# Swapping residues in an antibody against the TOM1-like protein 6 GAT domain

The starting design was an antibody Fv modelled against a largely helical, acidic face of the GAT domain of Arabidopsis thaliana TOM1-like protein 6. All structures and binding outcomes here were computed, and none came from an experiment.

Target sequence: EVEGLSLSSIESMRDVMDLLGDMLQAVDPSDREAVKDEVIVDLVERCRSNQKKLMQMLTSTGDDELLGRGLDLNDSLQILLAKHDAIAS

Starting design: VH: QVQLVQSGAEVKKPGASVKVSCKASGYTFTDHDLHWVRQAPGQGLEWIGYIDPKDGETYYNQKFKNRVTMTRDTSTSTAYMELSRLRSEDTAVYYCARARRTSFRGFWVLDIWGQGTTLTVSS VL: DIQMTQSPSSLSASVGDRVTITCKASQSLKIGRLQFLNWYQQKPGKAPKLLIYAGFLLQSGVPSRFSGSGSGTDFTLTISPVQAEDFATYYCQQTYNTPTTFGAGTKLELK

In silico complex, binder last:
């Protein structure tokens, strides 16, 4: 996200993450070919980029509620990306 | 880079056939379904069908089912669409378009398009 | 077949404006969170160009002034701010069922 941490930026990042989650849940975890799906690859790249942006935003926010929401999102992103990486390995 | 280059403009009489080619480059031809879409003058887009280049399996819009044949030559990375028993209403620009590779059946994202082939059918 | 009703059929705008284009499907295009809806831009004499897929995902290389929103049957393409190069015709496409179908198009013209 270009702007600082906000409810709208958190919600936008969560929408991408949630779609990736649904798509990963639909693939066979033993089928490495399934995660080469170009939409899955695109969403993974978006989620990785978003996580880096989120980590930067979290270090500069002064709003406790946004910080809490952002930390929850970061945890969810980390779990989801680890799930993808385990299938792709 | 990734591109689809189509054959040139055609002028045909009613009752004739036309075969349009679409040459792919810059990607693995057999990994992506190839769709055909047409656009009559001043009109919107109309889907004709697709071919899976891996095995040659096709699916046609029922409107064209008995008049269209889609084929491909994997050795030249080229797809073909033949339309027979031409009528004046077949006058249109014909596009080939690549779908992204996906494991989700029917989830087509047409991310690369050919430049179009103009077909004019007149007596 | 799924009907795609696109509105308006045309609109005029100035550079800098915010415009919205809507697309309504005759049935839901959604399986889970996945939406089988794409948006394309077409300039005269050119092939369509993919802008948005899955209802809201911006295609690589497309400016962030384009955005997609909506869910199920109702979808919106937003351009803000409109630039000179954005005057074109826009099409939505459903890929939920065969035959895949397009909206009739929305022509965005310079005011």
């Amino acid at each position: 996200e270009v702007e600082g941490l906000s409810l709208s930026s958190i919600e936008s990042m969560r929408d991408v993450m949630d779609l990736l989650g649904d798509m990963l849940q639909a693939v066979d975890p033993s089928d490495r070919e399934a995660v080469k799906d170009e939409v899955i690859v695109d969403l993974v790249e978006r989620c990785r980029s978003n996580q880096k942006k989120l980590m930067q935003m979290l270090t500069s926010t002064g709003d406790d509620e946004l910080l809490g929401r952002g930390l929850d999102l970061n945890d969810s992103l980390q779990i989801l990306l680890a799930k993808h990486d385990a299938i792709a390995s | 880079q990734v591109q689809l280059v189509q054959s040139g403009a055609e002028v045909k009489k009613p009752g004739a056939s036309v075969k349009v080619s679409c040459k792919a480059s810059g990607y693995t031809f057999t990994d992506h379904d190839l769709h055909w879409v047409r656009q009559a003058p001043g009109q919107g887009l109309e889907w004709i069908g697709y071919i899976d280049p891996k095995d040659g399996e096709t699916y046609y819009n029922q409107k064209f089912k008995n008049r269209v044949t889609m084929t491909r030559d994997t050795s030249t990375s080229t797809a073909y669409m033949e339309l027979s028993r031409l009528r004046s209403e077949d006058t249109a620009v014909y596009y080939c378009a690549r779908a992204r590779r996906t494991s989700f059946r029917g989830f087509w994202v047409l991310d690369i398009w050919g430049q179009g082939t103009t077909l004019t059918v007149s007596s | 077949d799924i009907q795609m009703t696109q509105s308006p059929s045309s609109l005029s705008a100035s550079v800098g404006d915010r415009v919205t284009i809507t697309c309504k499907a005759s049935q839901s295009l959604k399986i889970g969170r996945l939406q089988f809806l794409n948006w394309y831009q077409q300039k005269p004499g050119k092939a369509p160009k993919l802008l948005i897929y899955a209802g809201f995902l911006l295609q690589s290389g497309v400016p962030s002034r384009f955005s997609g929103s909506g869910s199920g049957t109702d979808f919106t393409l937003t351009i803000s701010p409109v630039q000179a190069e954005d005057f074109a015709t826009y099409y939505c496409q459903q890929t939920y069922n065969t035959p895949t179908t397009f909206g009739a198009g929305t022509k965005l013209e310079l005011k």

The prefixes H: and L: mark the antibody's heavy and light chains, and unprefixed residues belong to the target. Numbering runs sequentially along each chain, not by an antibody scheme.

CDR-H3 lay along D37 and E38, hydrogen bonding through H:R101, H:T102 and H:S103, while H:F104 rested against M23, A26 and D37. The light chain covered a neighbouring patch, with L:L34 and L:F56 on L19, L:Y53 on V39 and D42, and L:L57 on L43 and R46. Each round applied its swaps to the baseline, meaning the best design so far.

## Round 1: H:R100Y + L:L57W

H:R100 in CDR-H3 only grazed E38, V39 and D42, while L:L57 in CDR-L2 sat against L43 and R46. The predicted consequence of the pair was greatly weakened binding, and the baseline stood.

The variant could not be placed reliably, so its contacts were unknown. Tryptophan may have been too bulky for the leucine's place, but neither swap was tested alone.

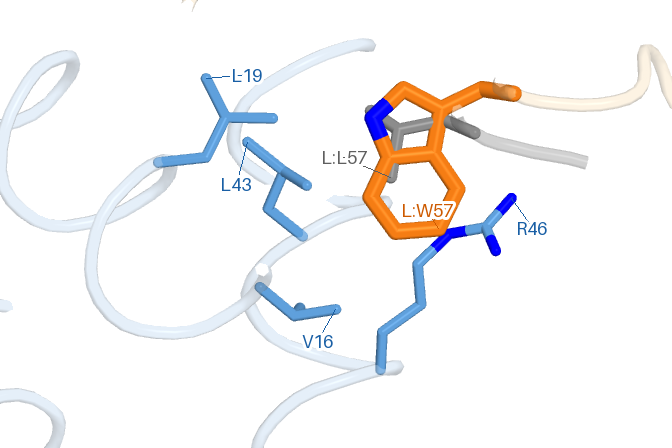
L:L57W is shown with V16, L19, L43 and R46, with the old side chain gray, the new one orange and target residues blue. In every panel, a dashed line is a polar contact in that particular model; some don't hold up in repeat predictions, and the text doesn't count them.

## Round 2: H:R100P + H:T102S + L:G55A

H:R100 lay at the margin of the interface, H:T102 hydrogen bonded to D37, and L:G55 in CDR-L2 had no lasting contact. The variant's modelled grip neither tightened nor loosened appreciably, and the swaps were dropped.

Serine kept the bond to D37, probably because it also carries a hydroxyl. Proline leaned on E38 and L:Y53 gained a hydrogen bond to R46, but H:R101 lost its backbone pairing with E38. These changes may have cancelled out.

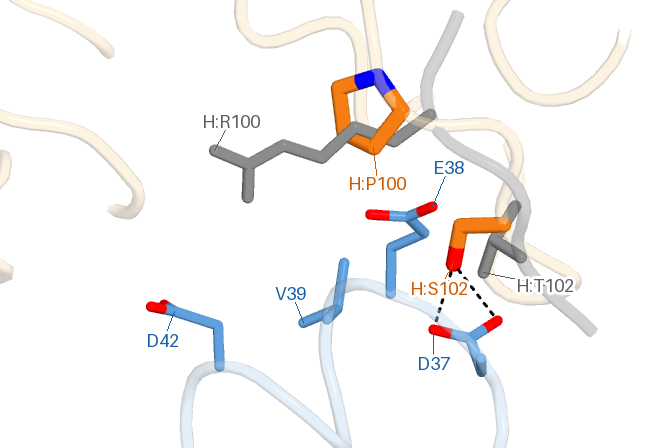
H:R100P and H:T102S are shown with D37, E38, V39 and D42.

## Round 3: H:S103R

H:S103 bonded to D37 through its backbone. Under H:S103R, predicted binding was essentially unaffected, so serine stayed.

Arginine kept that bond, which needs no particular side chain, and reached V27 and the backbone of A26. Lost packing elsewhere, against E38 and D15, perhaps offset the extra reach.

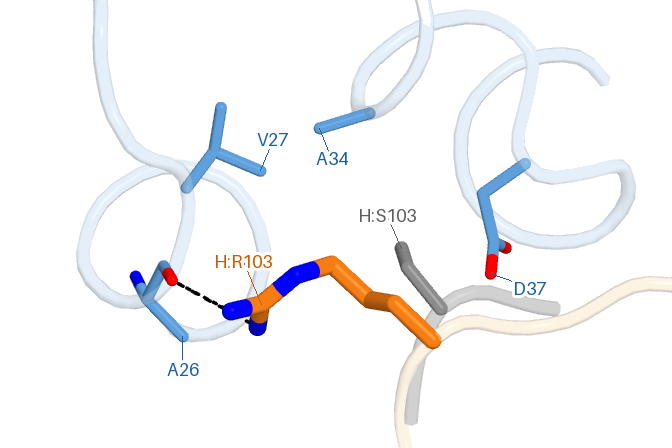
H:S103R is shown with A26, V27, A34 and D37.

## Round 4: H:R101K + H:S103I

H:R101 formed a salt bridge with E33 and held E38 by backbone bonds and packing, while H:S103 bonded to D37. Bearing both swaps, the antibody was predicted to bind more strongly and became the baseline.

Lysine kept the hold on E38 without the salt bridge, suggesting that the bridge was dispensable. Isoleucine kept the backbone bond and added packing against D37, a plausible source of the gain, although the swaps were not separated.

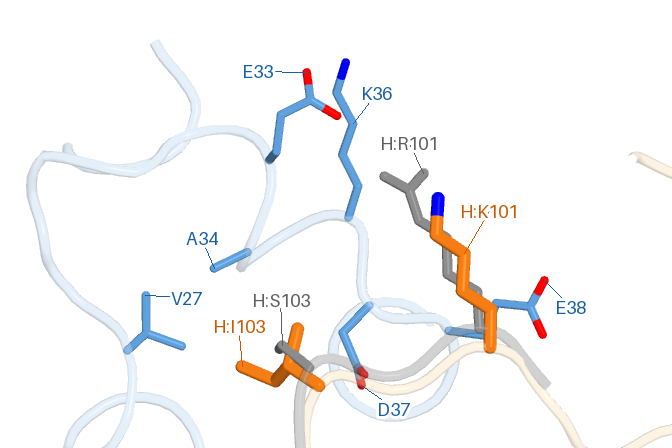
H:R101K and H:S103I are shown with V27, E33, A34, K36, D37 and E38.

## Round 5: H:F107L + H:D111Q + L:R33K

In CDR-H3, H:F107 touched V39 and H:D111 sat near the similarly charged E38. L:R33 in CDR-L1 formed salt bridges with D18 and D22. The computed consequence was strengthened binding, and all three swaps were carried forward.

Leucine still touched V39, which H:R100, H:T102 and H:F104 now also pressed against. Lysine kept only D18 as a partner, and glutamine merely brushed E38. Removing a negative charge beside that glutamate probably eased repulsion, though its share of the gain was unknown.

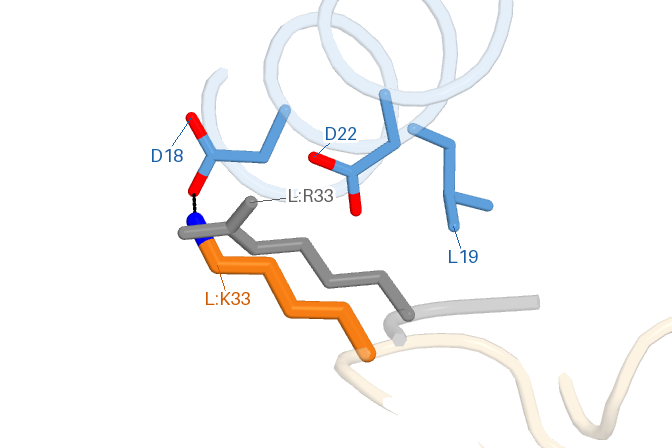
L:R33K is shown with D18, L19 and D22.

## Round 6: H:H32Y + H:D33Y

In CDR-H1, H:H32 scarcely reached E38, and H:D33 made no consistent contact. The variant's predicted grip tightened slightly, making it the baseline.

H:Y32 lay against E38 and hydrogen bonded to it, while H:Y33 stayed off the target. The longer reach of tyrosine at H:32, or the loss of another negative charge, could explain the small gain.

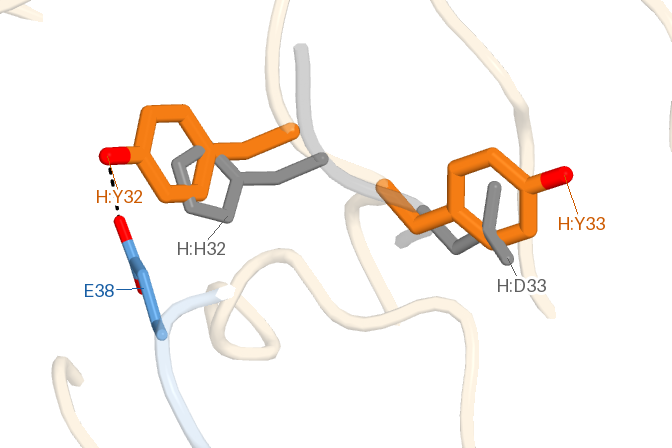
H:H32Y and H:D33Y are shown with E38.

## Round 7: H:Y32K + H:I103R + L:L57Y

H:Y32 bonded to E38, the H:I103 backbone bonded to D37, and L:L57 rested on R46. Under these swaps, computed binding was far worse, and none was kept.

No trustworthy arrangement of the complex emerged. As in round 1, a large aromatic at L:57 accompanied the loss, hinting at limited room there, but the other swaps could have contributed.

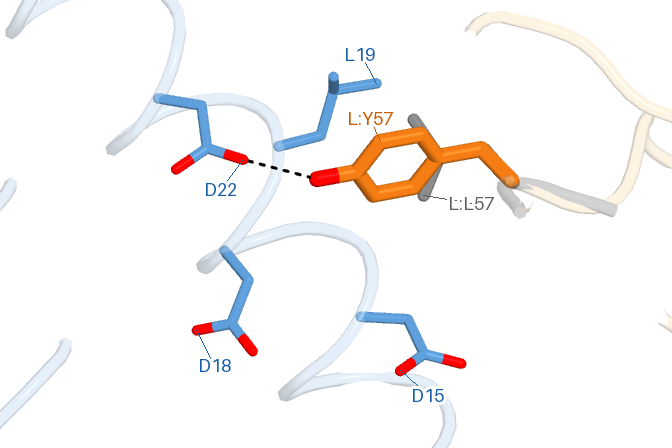
L:L57Y is shown with D15, D18, L19 and D22, with the old binder overlaid on the new pose.

## Round 8: H:K101N + H:T102R + H:F104M

H:K101 held E38, H:T102 bonded to D37 and touched V39, and H:F104 nestled among M23, A26, D37, V39 and I40. With these swaps, the antibody was predicted to bind far less strongly, leaving the baseline unchanged.

Its position on the target was too uncertain to read contacts from. Removing the threonine hydroxyl and the well-seated ring together may have unanchored the loop, though no single swap could be blamed.

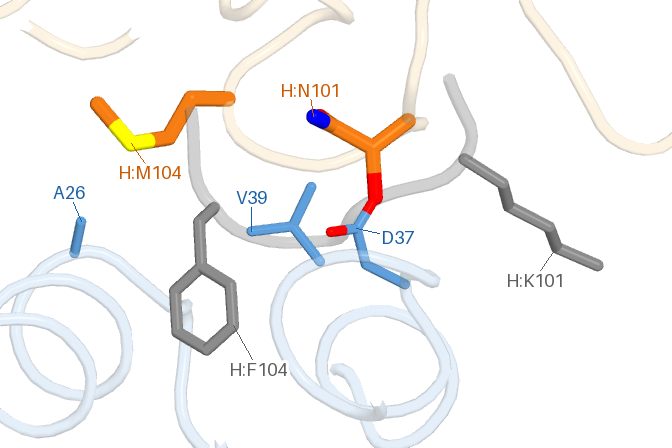
H:F104M and H:K101N are shown with A26, D37 and V39, with the old binder overlaid on the new pose.

## Round 9: H:K54E

H:K54 in CDR-H2 had no persistent contact with the target. The predicted consequence of reversing its charge was much weaker binding, so lysine stayed.

Glutamate made no contact either, yet H:K101 lost its backbone bonds and packing with E38. Charges act at a distance, so repulsion from the acidic site may have disturbed the fit.

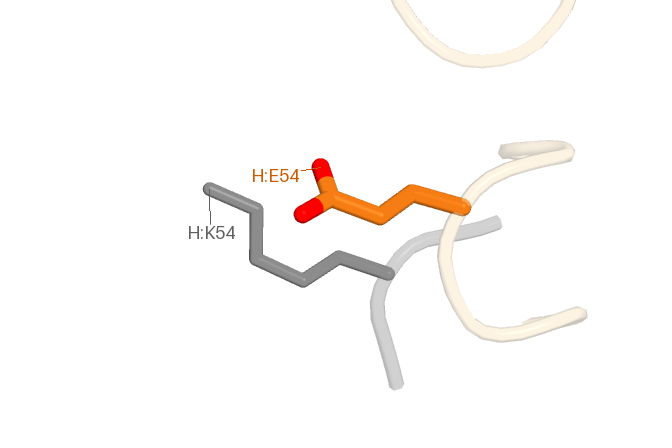
H:K54E is shown with no target residue near enough to draw.

## Round 10: H:R100Y + H:K101F + L:L58E

H:R100 touched E38, H:K101 held the same residue, and L:L58 in CDR-L2 bonded to R46 through its backbone. The variant's modelled grip tightened, and it became the baseline.

Tyrosine covered E38 and V39, phenylalanine spread along K36, D37 and E38, and the backbone bonds at H:101 and L:58 survived. H:I103 also reached A34, although H:Y32 lost its hydrogen bond. Broad rings lying along the target plausibly supplied the gain. That H:R100Y was accommodated here cast more suspicion on L:L57W in round 1.

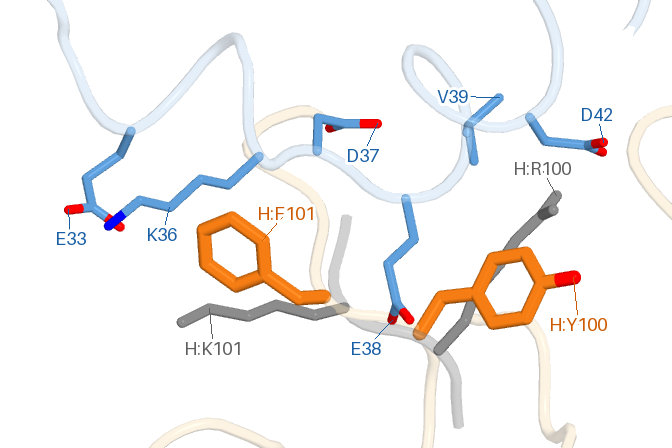
H:K101F and H:R100Y are shown with E33, K36, D37, E38, V39 and D42.

## Round 11: L:T100V

L:T100 in CDR-L3 did not consistently touch the target. Under L:T100V, predicted binding was better, and valine was carried forward.

Valine also stayed clear of the target, so the contacts did not explain the gain. Exchanging a hydroxyl for a methyl may have improved the antibody's internal packing.

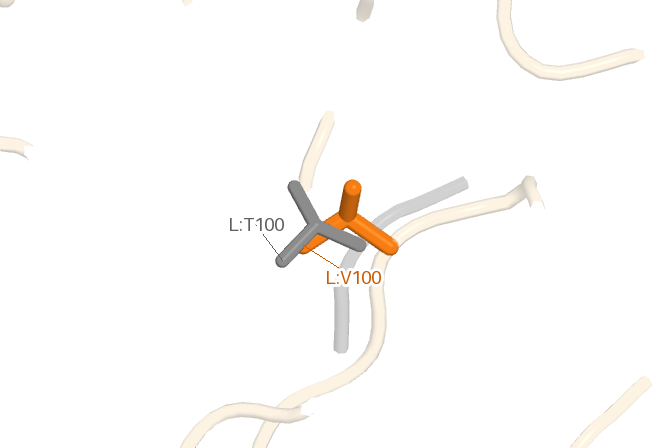
L:T100V is shown with no target residue in drawing range.

## Round 12: H:E57D + L:G55A

Neither H:E57 in CDR-H2 nor L:G55 had a regular partner on the target. Bearing both swaps, the antibody bound with about the same computed strength, and the baseline stood.

The new residues found no partners either. Both changes were small and preserved charge, which probably made them easy to tolerate.

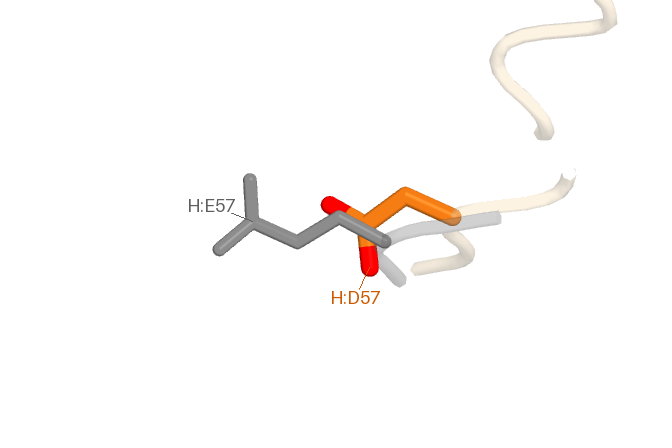
H:E57D is shown with no target residue close enough to include.

## Round 13: H:Y100V + H:I103R

H:Y100 covered E38 and V39, while H:I103 touched A34 and bonded to D37. The predicted consequence was sharply weakened binding, and both swaps were discarded.

Valine hardly reached the target. Arginine gained a salt bridge with D31, but H:F101 left K36, and L:E58 lost a salt bridge it had by then formed with R46. Since arginine had been tolerated in round 3, losing the tyrosine seemed the likelier cause, although losing isoleucine may also have mattered.

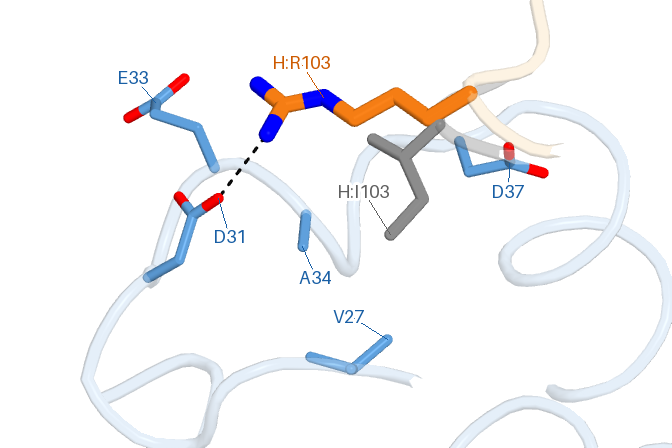
H:I103R is shown with V27, D31, E33, A34 and D37.

## Round 14: H:R105P + L:K30R

H:R105 in CDR-H3 and L:K30 in CDR-L1 both lacked stable target contacts. The variant's predicted grip was about as tight as before, and neither swap was adopted.

The replacements also stayed out of the interface. Apparently not every positive charge mattered, even against an acidic site.

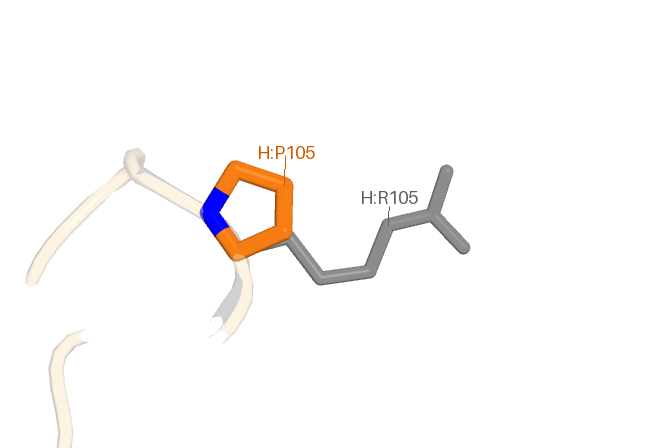
H:R105P is shown with no target residue near enough to appear.

## Round 15: H:F101N + H:T102H + L:I31S

H:F101 lay along K36 to E38, H:T102 bonded to D37, and L:I31 in CDR-L1 skimmed D22. Under these swaps, modelled binding was far worse, so the baseline remained.

Serine still skimmed D22, but asparagine touched only D37 and histidine disengaged. The backbone bonds from H:101 to E38 and from H:I103 to D37 vanished, while H:R98 gained a salt bridge with E38. As in round 8, changing H:101 and H:102 together probably unseated the loop.

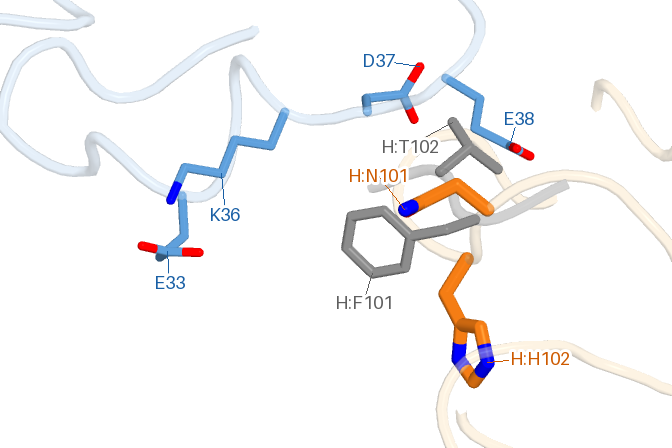
H:F101N and H:T102H are shown with E33, K36, D37 and E38.

## Round 16: L:E58L

L:E58 held R46 by a backbone hydrogen bond and a salt bridge. Bearing leucine again, the antibody was predicted to bind with much the same strength, and glutamate stayed.

Leucine kept only the backbone bond. The salt bridge therefore seemed to add little, which pointed to the heavy-chain pair as the source of the gain in round 10.

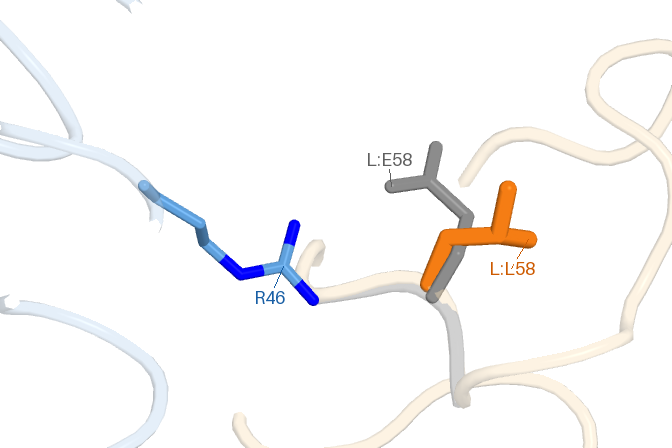
L:E58L is shown with R46.

## The final design

The best design was the baseline set in round 11, with a confidently modelled interface and far better predicted binding than the start. It carried H:H32Y + H:D33Y + H:R100Y + H:R101F + H:S103I + H:F107L + H:D111Q + L:R33K + L:L58E + L:T100V.

Final design: VH: QVQLVQSGAEVKKPGASVKVSCKASGYTFTDYYLHWVRQAPGQGLEWIGYIDPKDGETYYNQKFKNRVTMTRDTSTSTAYMELSRLRSEDTAVYYCARAYFTIFRGLWVLQIWGQGTTLTVSS VL: DIQMTQSPSSLSASVGDRVTITCKASQSLKIGKLQFLNWYQQKPGKAPKLLIYAGFLEQSGVPSRFSGSGSGTDFTLTISPVQAEDFATYYCQQTYNTPVTFGAGTKLELK

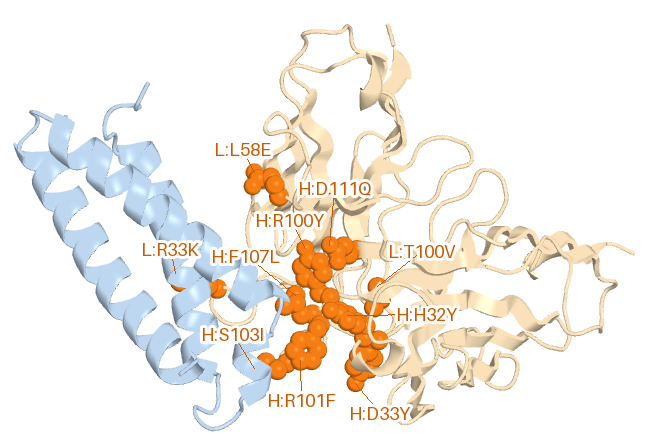
The whole final complex is shown with the target pale blue, the binder pale orange and side chains that differ from the start as orange spheres.

## What this target wants from a binder

The predictions favored a CDR-H3 fastened to D37 and E38 by the backbones of H:101 and H:103, with a small hydroxyl side chain at H:102. Around that anchor they favored aromatics at H:100 and H:101, isoleucine at H:103, and hydrophobic packing by H:F104 on M23, A26 and I40 and by H:L107 on V39. Most of these preferences came from combined swaps.

On the light chain, the favored design kept L:L34 and L:F56 against L19, L:K33 beside D18 and D22, L:Y53 bonded to D42, and leucine at L:57. Either leucine or glutamate served at L:58, whose backbone held R46. Away from the interface, valine was preferred to threonine at L:100.

The predictions disfavored glutamate at H:54 and, less certainly, an acid at H:111, large aromatics at L:57, and asparagine at H:101 paired with a bulky residue at H:102. Overall, they favored preserving backbone bonds and close packing over adding salt bridges.